# Fitting a nanobody to a DUF4102 domain

The target was a DUF4102 domain-containing protein from Pseudomonadota, and the sequence used may represent just one of its domains.

Target sequence: MKFDARRAKLLQPQQHIAFDDFPGLRLEATATRRTWTYRYRSPLDGHMRQIKLGDWPAMPLAAAVVKWETKRGIRDTGEEALSH

The starting binder was a nanobody (VHH) of 113 residues: DVQLQASGGGSVQAGGSLRLSCVASQNLSTAYSLGWYRQVPGSQRERVALIVKTIITYAGSVEGRFTISRDNAKNSIYLQMNNLKPEDSAVYYCRAHGRRIYWGQGTQVTVSS

Predicted complex (target, then binder):
Amino acid sequence: MKFDARRAKLLQPQQHIAFDDFPGLRLEATATRRTWTYRYRSPLDGHMRQIKLGDWPAMPLAAAVVKWETKRGIRDTGEEALSH
Amino acid sequence: DVQLQASGGGSVQAGGSLRLSCVASQNLSTAYSLGWYRQVPGSQRERVALIVKTIITYAGSVEGRFTISRDNAKNSIYLQMNNLKPEDSAVYYCRAHGRRIYWGQGTQVTVSS
Repeated sequence: MKFDARRAKLLQPQQHIAFDDFPGLRLEATATRRTWTYRYRSPLDGHMRQIKLGDWPAMPLAAAVVKWETKRGIRDTGEEALSH
Repeated sequence: DVQLQASGGGSVQAGGSLRLSCVASQNLSTAYSLGWYRQVPGSQRERVALIVKTIITYAGSVEGRFTISRDNAKNSIYLQMNNLKPEDSAVYYCRAHGRRIYWGQGTQVTVSS
């Protein structure tokens, strides 16, 4: 999937960009911010969790993907990625 | 489960080159990420190079000198290491992150000044 800075700038509040290649990674918008988040199902209790990874554009896609990969790895070992 | 076998380490003089190889027992096409990490005794493993789908990133200390690549036909990933420095000396591990995280046993790289 090709990330496009114009799509990021034009996001409306409560909209997000999702990434098929990075399940659970989103760029979410408020009126004033664009935030990278990782949304996942907790392996401990099955509830959906969400972690803030950073803000766009200060954090570019490549940096967000590295953080996503790290958090995904913790989650995949059966631990709570939020607490790390 | 995926078995990973790393090879290609050795001793070289500073300024030299080495090419590490990592062969997987299974198809790597479904992995989220493939990478090389390194570890000096007494420290945690540090990320050297990572492929996450279409994105490639490097540790700042190796950028411009190291190149990660993959060959799907051979179920392999590689690390070409050029202009090696003594601080690159470490055990190098390959890693695949698919359903689980899989590590190779490592290959020693020693760079003498």

The site was a helical stretch of the target from A62 to T77, together with the loop residues D21 and F22. It offered hydrophobic groups (F22, V65, V66, W68) alongside charged ones (D21, E69, R72, D76).

All structures and binding effects here are computational predictions, not measurements.

Numbering runs sequentially along each chain and follows no antibody scheme. Every change was made in the binder, and each candidate was built from and compared with the current lead, the best design up to that point.

## I56L and T57H

The I56L/T57H variant was compared with the starting design, and its predicted binding was better. In CDR2, histidine 57 rested against target V66, as threonine had, while position 56 had no lasting contact before or after. Elsewhere, binder R47 gained a salt bridge to target E69. The broader histidine ring may have covered V66 better, but neither change could be credited alone. Both were carried forward.

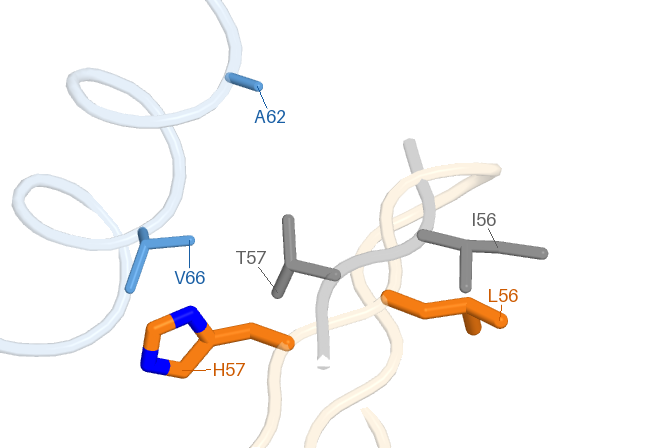
T57H and I56L near target A62 and V66, with old side chains in gray, new ones in orange and target residues in blue. In every panel, a dashed line is a polar contact in that particular model; the text counts only contacts that most of the models share.

## A31S and H57T

As a result of A31S and H57T, predicted affinity decreased. CDR1 position 31 stayed off the target, and the restored threonine still met target V66. Binder Y32 lost its contacts with target P23, W68 and R72, which new contacts from binder S33 and I55 apparently did not offset. The result was consistent with a preference for histidine at 57, though A31S could have disturbed its neighbor Y32.

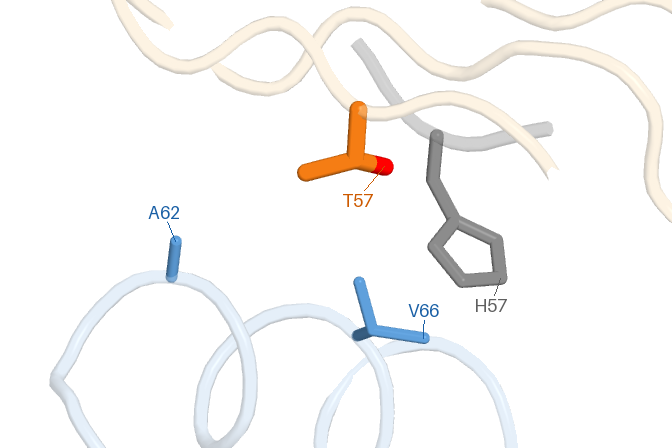
H57T beside target A62 and V66.

## Y32F and V52L

The Y32F and V52L changes were predicted to be roughly neutral for binding. Phenylalanine kept the CDR1 contacts with target P23, W68 and R72 but, lacking a hydroxyl, dropped the hydrogen bond to R72. Leucine in CDR2 kept target V65 and E69 and exchanged F22 for V66. Binder R47 and L50 both lost touch with E69. The tyrosine hydrogen bond thus seemed dispensable, but the current lead stayed.

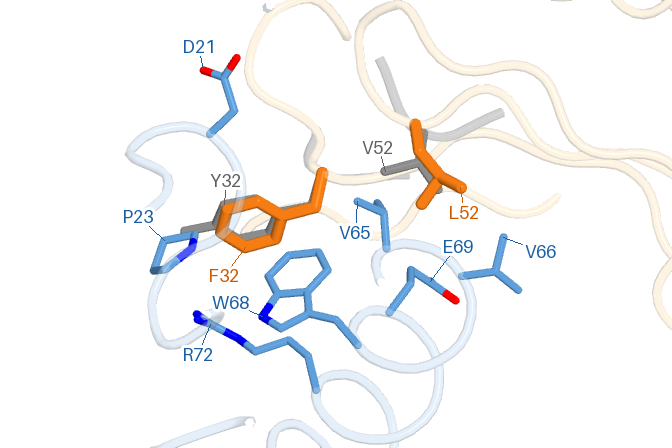
Y32F and V52L among target P23, V65, V66, W68, E69 and R72.

## K53F and H97D

Against the current lead, the K53F/H97D variant was judged far worse in predicted binding. Lysine 53 had lain against target D21 and F22, while histidine 97 in CDR3 had touched R72 and hydrogen-bonded to D76. The candidate could not be placed reliably on the target, so its contacts were unknown. Repulsion between the new aspartate and the acidic target residues E69 and D76 was one plausible cause.

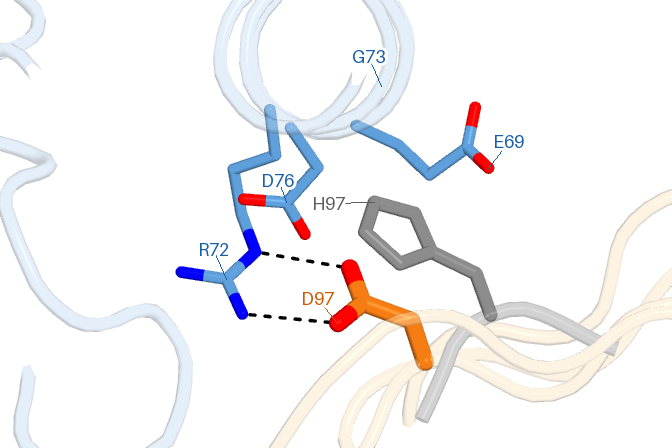
H97D with target E69, R72, G73 and D76.

## K53S and I101Q

With K53S and I101Q, computed affinity fell. The short serine retained target F22 but no longer reached D21. In CDR3, glutamine replaced isoleucine's packing on target G73 with a hydrogen bond to that residue's backbone. Glycine leaves a flat patch on a helix that a nonpolar side chain can cover, and a hydrogen bond competing with water may have been a poor substitute.

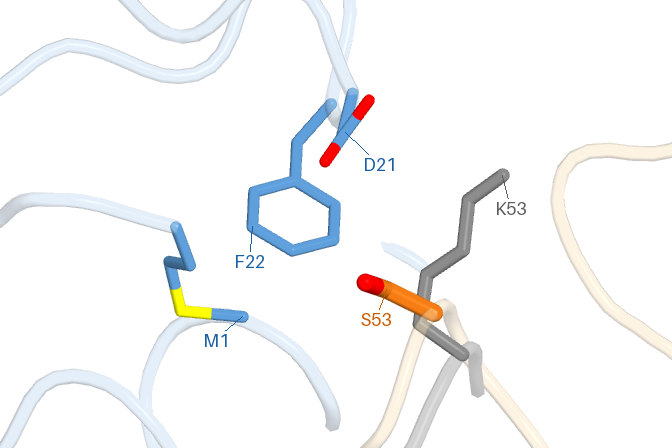
K53S near target D21 and F22.

## L50Y and V52K

The L50Y and V52K changes were predicted to hurt binding. Tyrosine extended position 50 from target E69 to V65 and V66, and added a hydrogen bond to E69. Lysine 52 left V65 and E69, kept F22, and reached W68 and the backbone of D21. Despite further gains elsewhere, binder Y32 lost its hold on target P23, W68 and R72. Two larger side chains may have crowded the interface, so new hydrogen bonds alone were a poor guide.

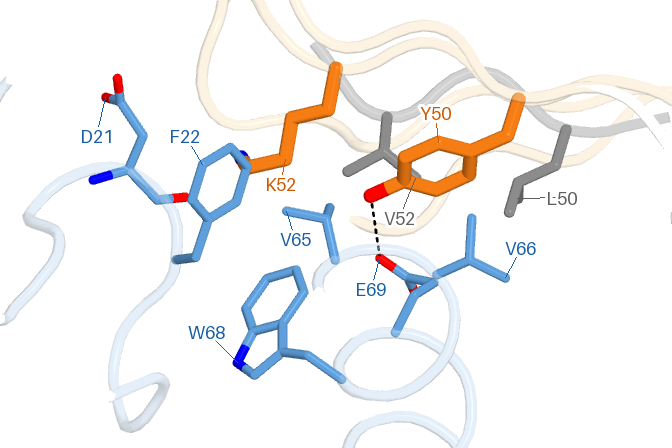
V52K and L50Y among target D21, F22, V65, V66, W68 and E69.

## K53F and H57M

The K53F/H57M candidate was predicted to bind worse than the current lead. Phenylalanine still met target D21 and F22, and methionine still met V66. However, binder Y32 lost packing on target P23 and R72, and binder V52 lost F22, suggesting a shifted fit. K53F allowed a credible complex here, which pointed toward H97D as the reason the earlier pair had none.

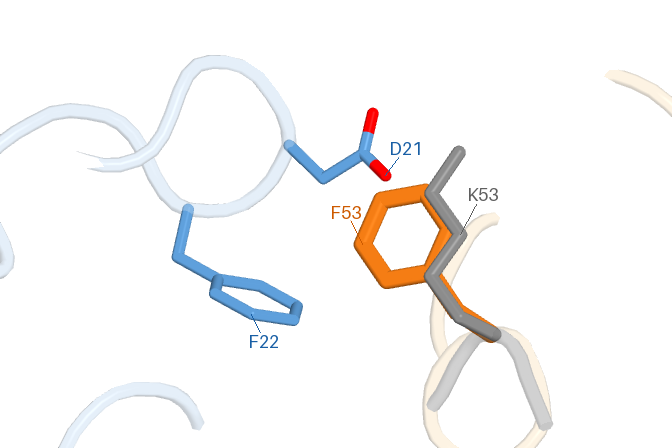
K53F against target D21 and F22.

## L50I and R100S

Following L50I and R100S, predicted affinity increased. Isoleucine lay against target E69, as leucine had. In CDR3, arginine 100 had made no stable contact, whereas serine just grazed target D76 and T77. Binder I101 gained target T77, although the salt bridge from binder R47 to E69 disappeared. The smaller residue at 100 may have let CDR3 settle closer to the helix. Both changes entered the current lead.

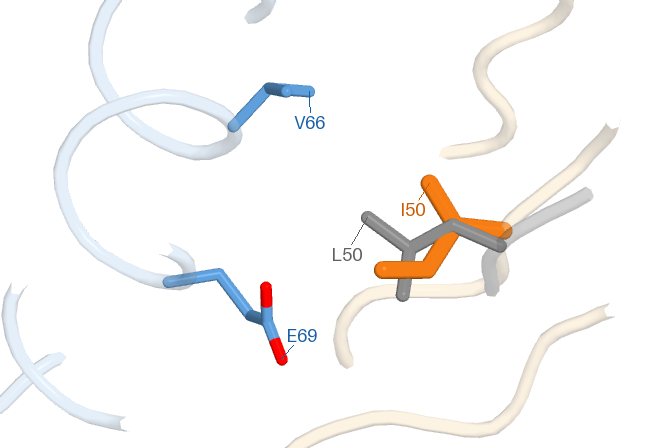
L50I beside target V66 and E69.

## K53R and H97R

The K53R and H97R changes weakened predicted binding. Arginine 53 kept target D21 and F22 and added a hydrogen bond to the D21 backbone. Histidine 97 had hydrogen-bonded to target E69 and D76 while lying against R72. Arginine instead formed a salt bridge and a backbone hydrogen bond with E69 and covered G73, which binder I101 lost. Binder Y32 also rearranged. A favorable charge pair apparently did not repay the loss of histidine's reach to both acids.

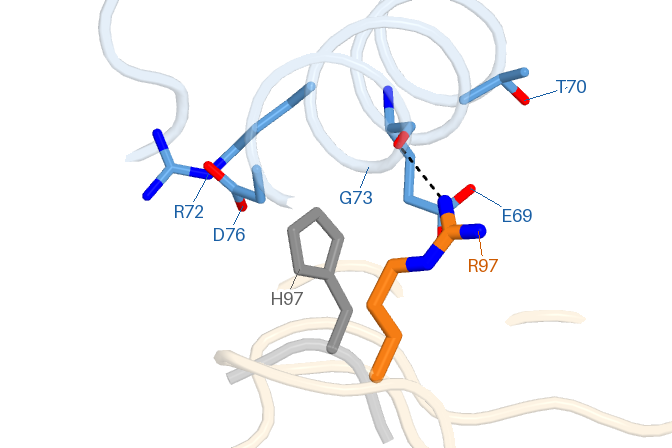
H97R among target E69, R72, G73 and D76.

## T30S and Y32I

When the T30S/Y32I variant was set against the current lead, its modelled binding was better. CDR1 position 30 remained out of contact. Isoleucine 32 kept target W68 and R72, giving up P23 and the hydrogen bond to R72. Binder I55 gained target F22, while binder K53 lost D21. A compact hydrophobic group may have suited the tryptophan ring and the aliphatic stem of arginine, although the contacts did not fully explain the gain. Both changes were kept.

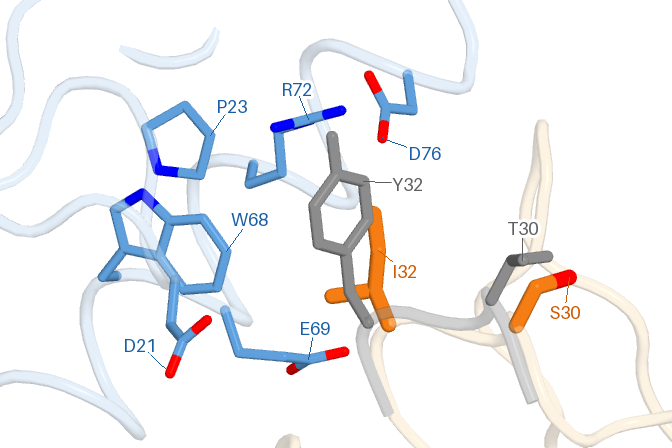
Y32I and T30S with target P23, W68 and R72.

## I32T and I55Y

As a result of I32T and I55Y, predicted affinity dropped sharply. Threonine kept target W68 but swapped packing on R72 for a hydrogen bond. In CDR2, tyrosine retained isoleucine's contacts with target F22, A62 and V65 and added L61, while binder I101 lost T77. Polarity at 32, bulk at 55, or both could have been responsible.

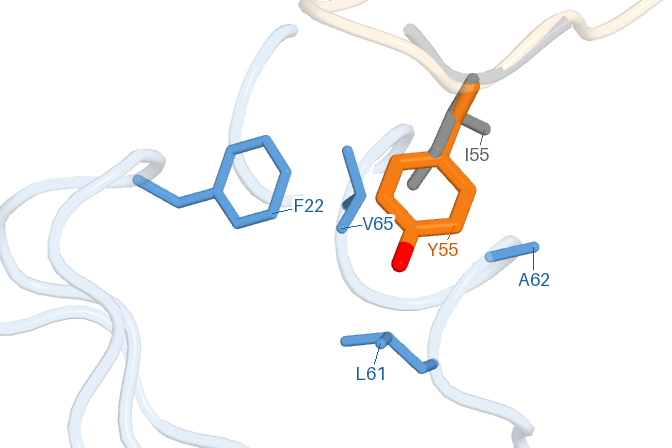
I55Y against target F22, L61, A62 and V65.

## H57D and H97R

The H57D and H97R changes were predicted to hurt binding greatly. Aspartate still touched target V66, but now put a charge against a nonpolar group. Arginine 97 again formed a salt bridge with target E69 and lay over G73, abandoning R72 and D76. Binder I101 lost both G73 and T77. Since I101 lost G73 in both H97R candidates, the long arginine probably competed for its space.

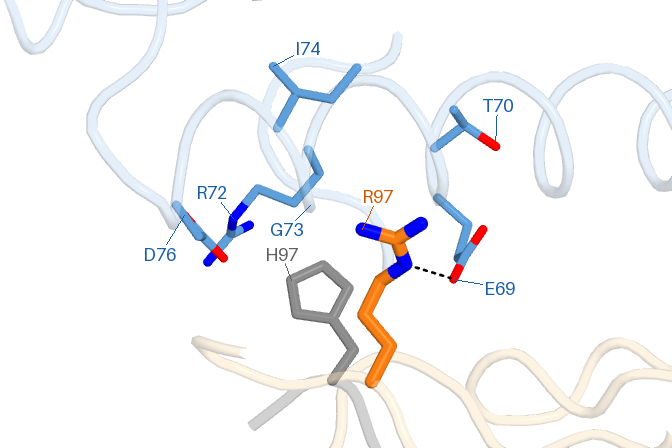
H97R with target E69, R72, G73 and D76.

## I50S and S100R

The I50S/S100R candidate was judged far worse than the current lead in predicted binding. Serine lost the packing that isoleucine had provided on target E69, and the restored arginine lost serine's faint contact with D76 and T77. Position 50 probably needed enough nonpolar bulk to reach the glutamate, but the reversal at 100 may also have contributed.

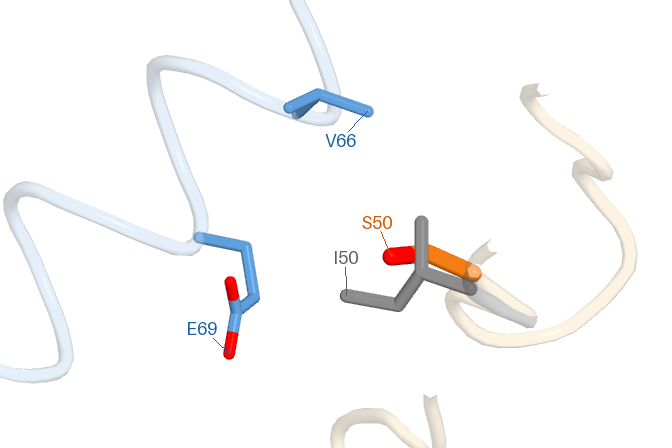
I50S near target V66 and E69.

## I32V and V52A

With I32V and V52A, computed affinity held about level. Valine 32 preserved the contacts with target W68 and R72. Alanine 52 gave up packing on V65, W68 and E69 and only brushed F22 and V65, while binder K53 gained target D21 and binder I55 gained L61. Position 52 thus appeared tolerant of small and medium nonpolar residues, perhaps because its neighbors compensated. The current lead was retained.

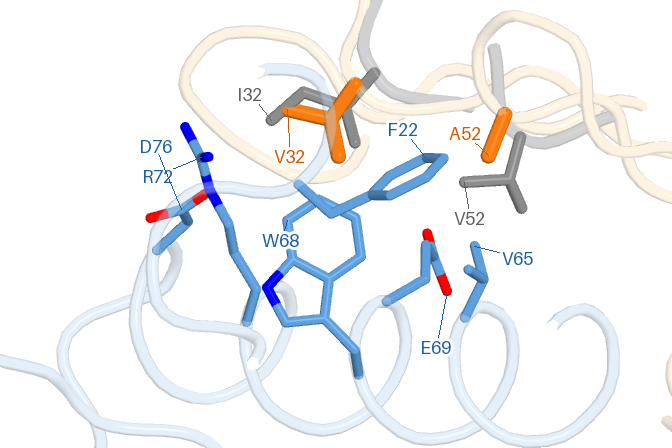
I32V and V52A among target F22, V65, W68, E69 and R72.

## I32Y and R99S

The I32Y and R99S changes were predicted to hurt binding. Tyrosine kept target W68 and R72 and recovered P23 and the hydrogen bond to R72. Position 99 in CDR3 only skimmed target D76 with either side chain. The contacts did not explain the decline, but it agreed with a preference for isoleucine at 32. Removing a positive charge near D76 could also have mattered.

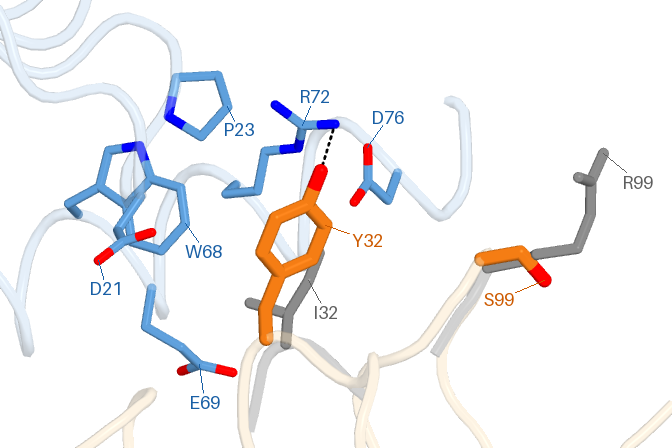
I32Y and R99S with target P23, W68, R72 and D76.

## I32Y and I101T

Compared with the current lead, the I32Y/I101T variant had far worse predicted binding. Tyrosine met target W68 and R72 and this time hydrogen-bonded to D76. Threonine 101 lost both G73 and T77. Binder I50 also lost target E69, and binder H97 lost E69 and R72. The decline was larger than with I32Y/R99S, suggesting that isoleucine 101 helped seat CDR3.

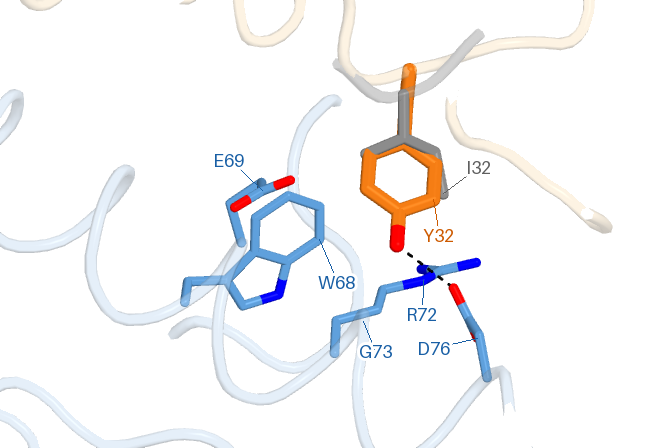
I32Y among target W68, R72 and D76.

## S33R and I101N

Following S33R and I101N, predicted affinity fell steeply. Serine 33 in CDR1 had sat against target E69 and hydrogen-bonded to it, and isoleucine 101 had covered G73 and T77. No trustworthy complex emerged for the candidate. Arginine complemented E69 in charge but may have been too large for the serine's space, while asparagine removed a hydrophobic side chain from CDR3.

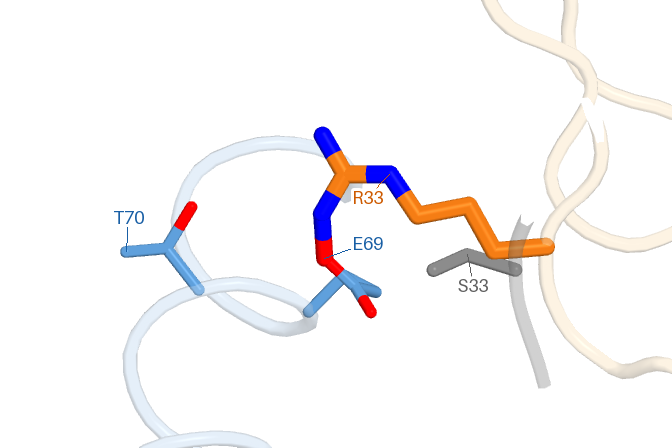
S33R near target E69 and T70.

## H57N and I101T

The H57N and I101T changes were predicted to be very damaging to binding. Asparagine maintained contact with target V66. Threonine again failed to hold G73 and T77, and binder H97 again lost its packing on R72. The same losses with a different partner change strengthened the case against I101T, without clearing H57N.

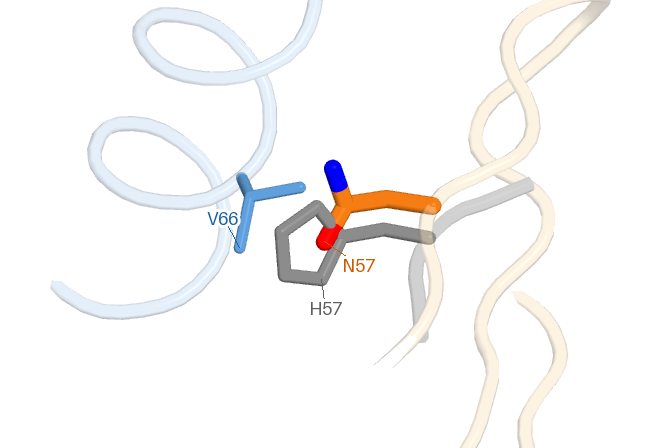
H57N beside target V66.

## The best design

The best design was the one produced by T30S and Y32I, and it carried T30S, Y32I, L50I, I56L, T57H and R100S. Its interface was modelled with confidence, and its predicted binding was far better than that of the start.

Final sequence: DVQLQASGGGSVQAGGSLRLSCVASQNLSSAISLGWYRQVPGSQRERVAIIVKTILHYAGSVEGRFTISRDNAKNSIYLQMNNLKPEDSAVYYCRAHGRSIYWGQGTQVTVSS

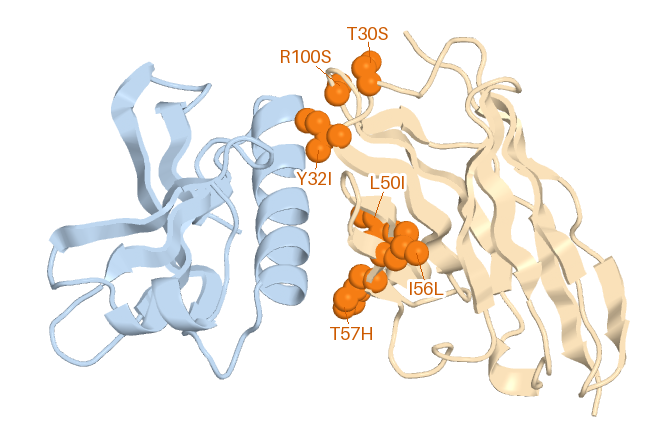
The final complex, with the target in pale blue, the binder in pale orange and side chains that differ from the start as orange spheres.

## What the predictions favored for this target

Because changes came in pairs, preferences at single positions remained inferences. Target E69 was the center of the modelled interface. It took hydrogen bonds from binder S33 and H97, a salt bridge from R95, and packing from I50 and V52. The predictions favored keeping a small polar residue at 33 and histidine at 97, which also reached target R72 and D76. R95 was never varied, nor was framework R47, which hydrogen-bonded to target T70 in the final model.

Around this center, the predictions favored compact hydrophobic side chains: isoleucine or valine at 32 against target W68 and R72, isoleucine at 50, isoleucine at 55 against F22, A62 and V65, and isoleucine at 101 over G73 and T77. Position 52 accepted alanine, valine or leucine. Histidine at 57 against target V66, lysine at 53 against F22, and serine at 100 were never bettered.

The predictions argued against polar replacements at 101, aspartate or arginine at 97, serine at 50, and added bulk at 33, 50 or 55. An extra hydrogen bond or salt bridge repeatedly failed to improve predicted binding when it came at the expense of neighboring packing.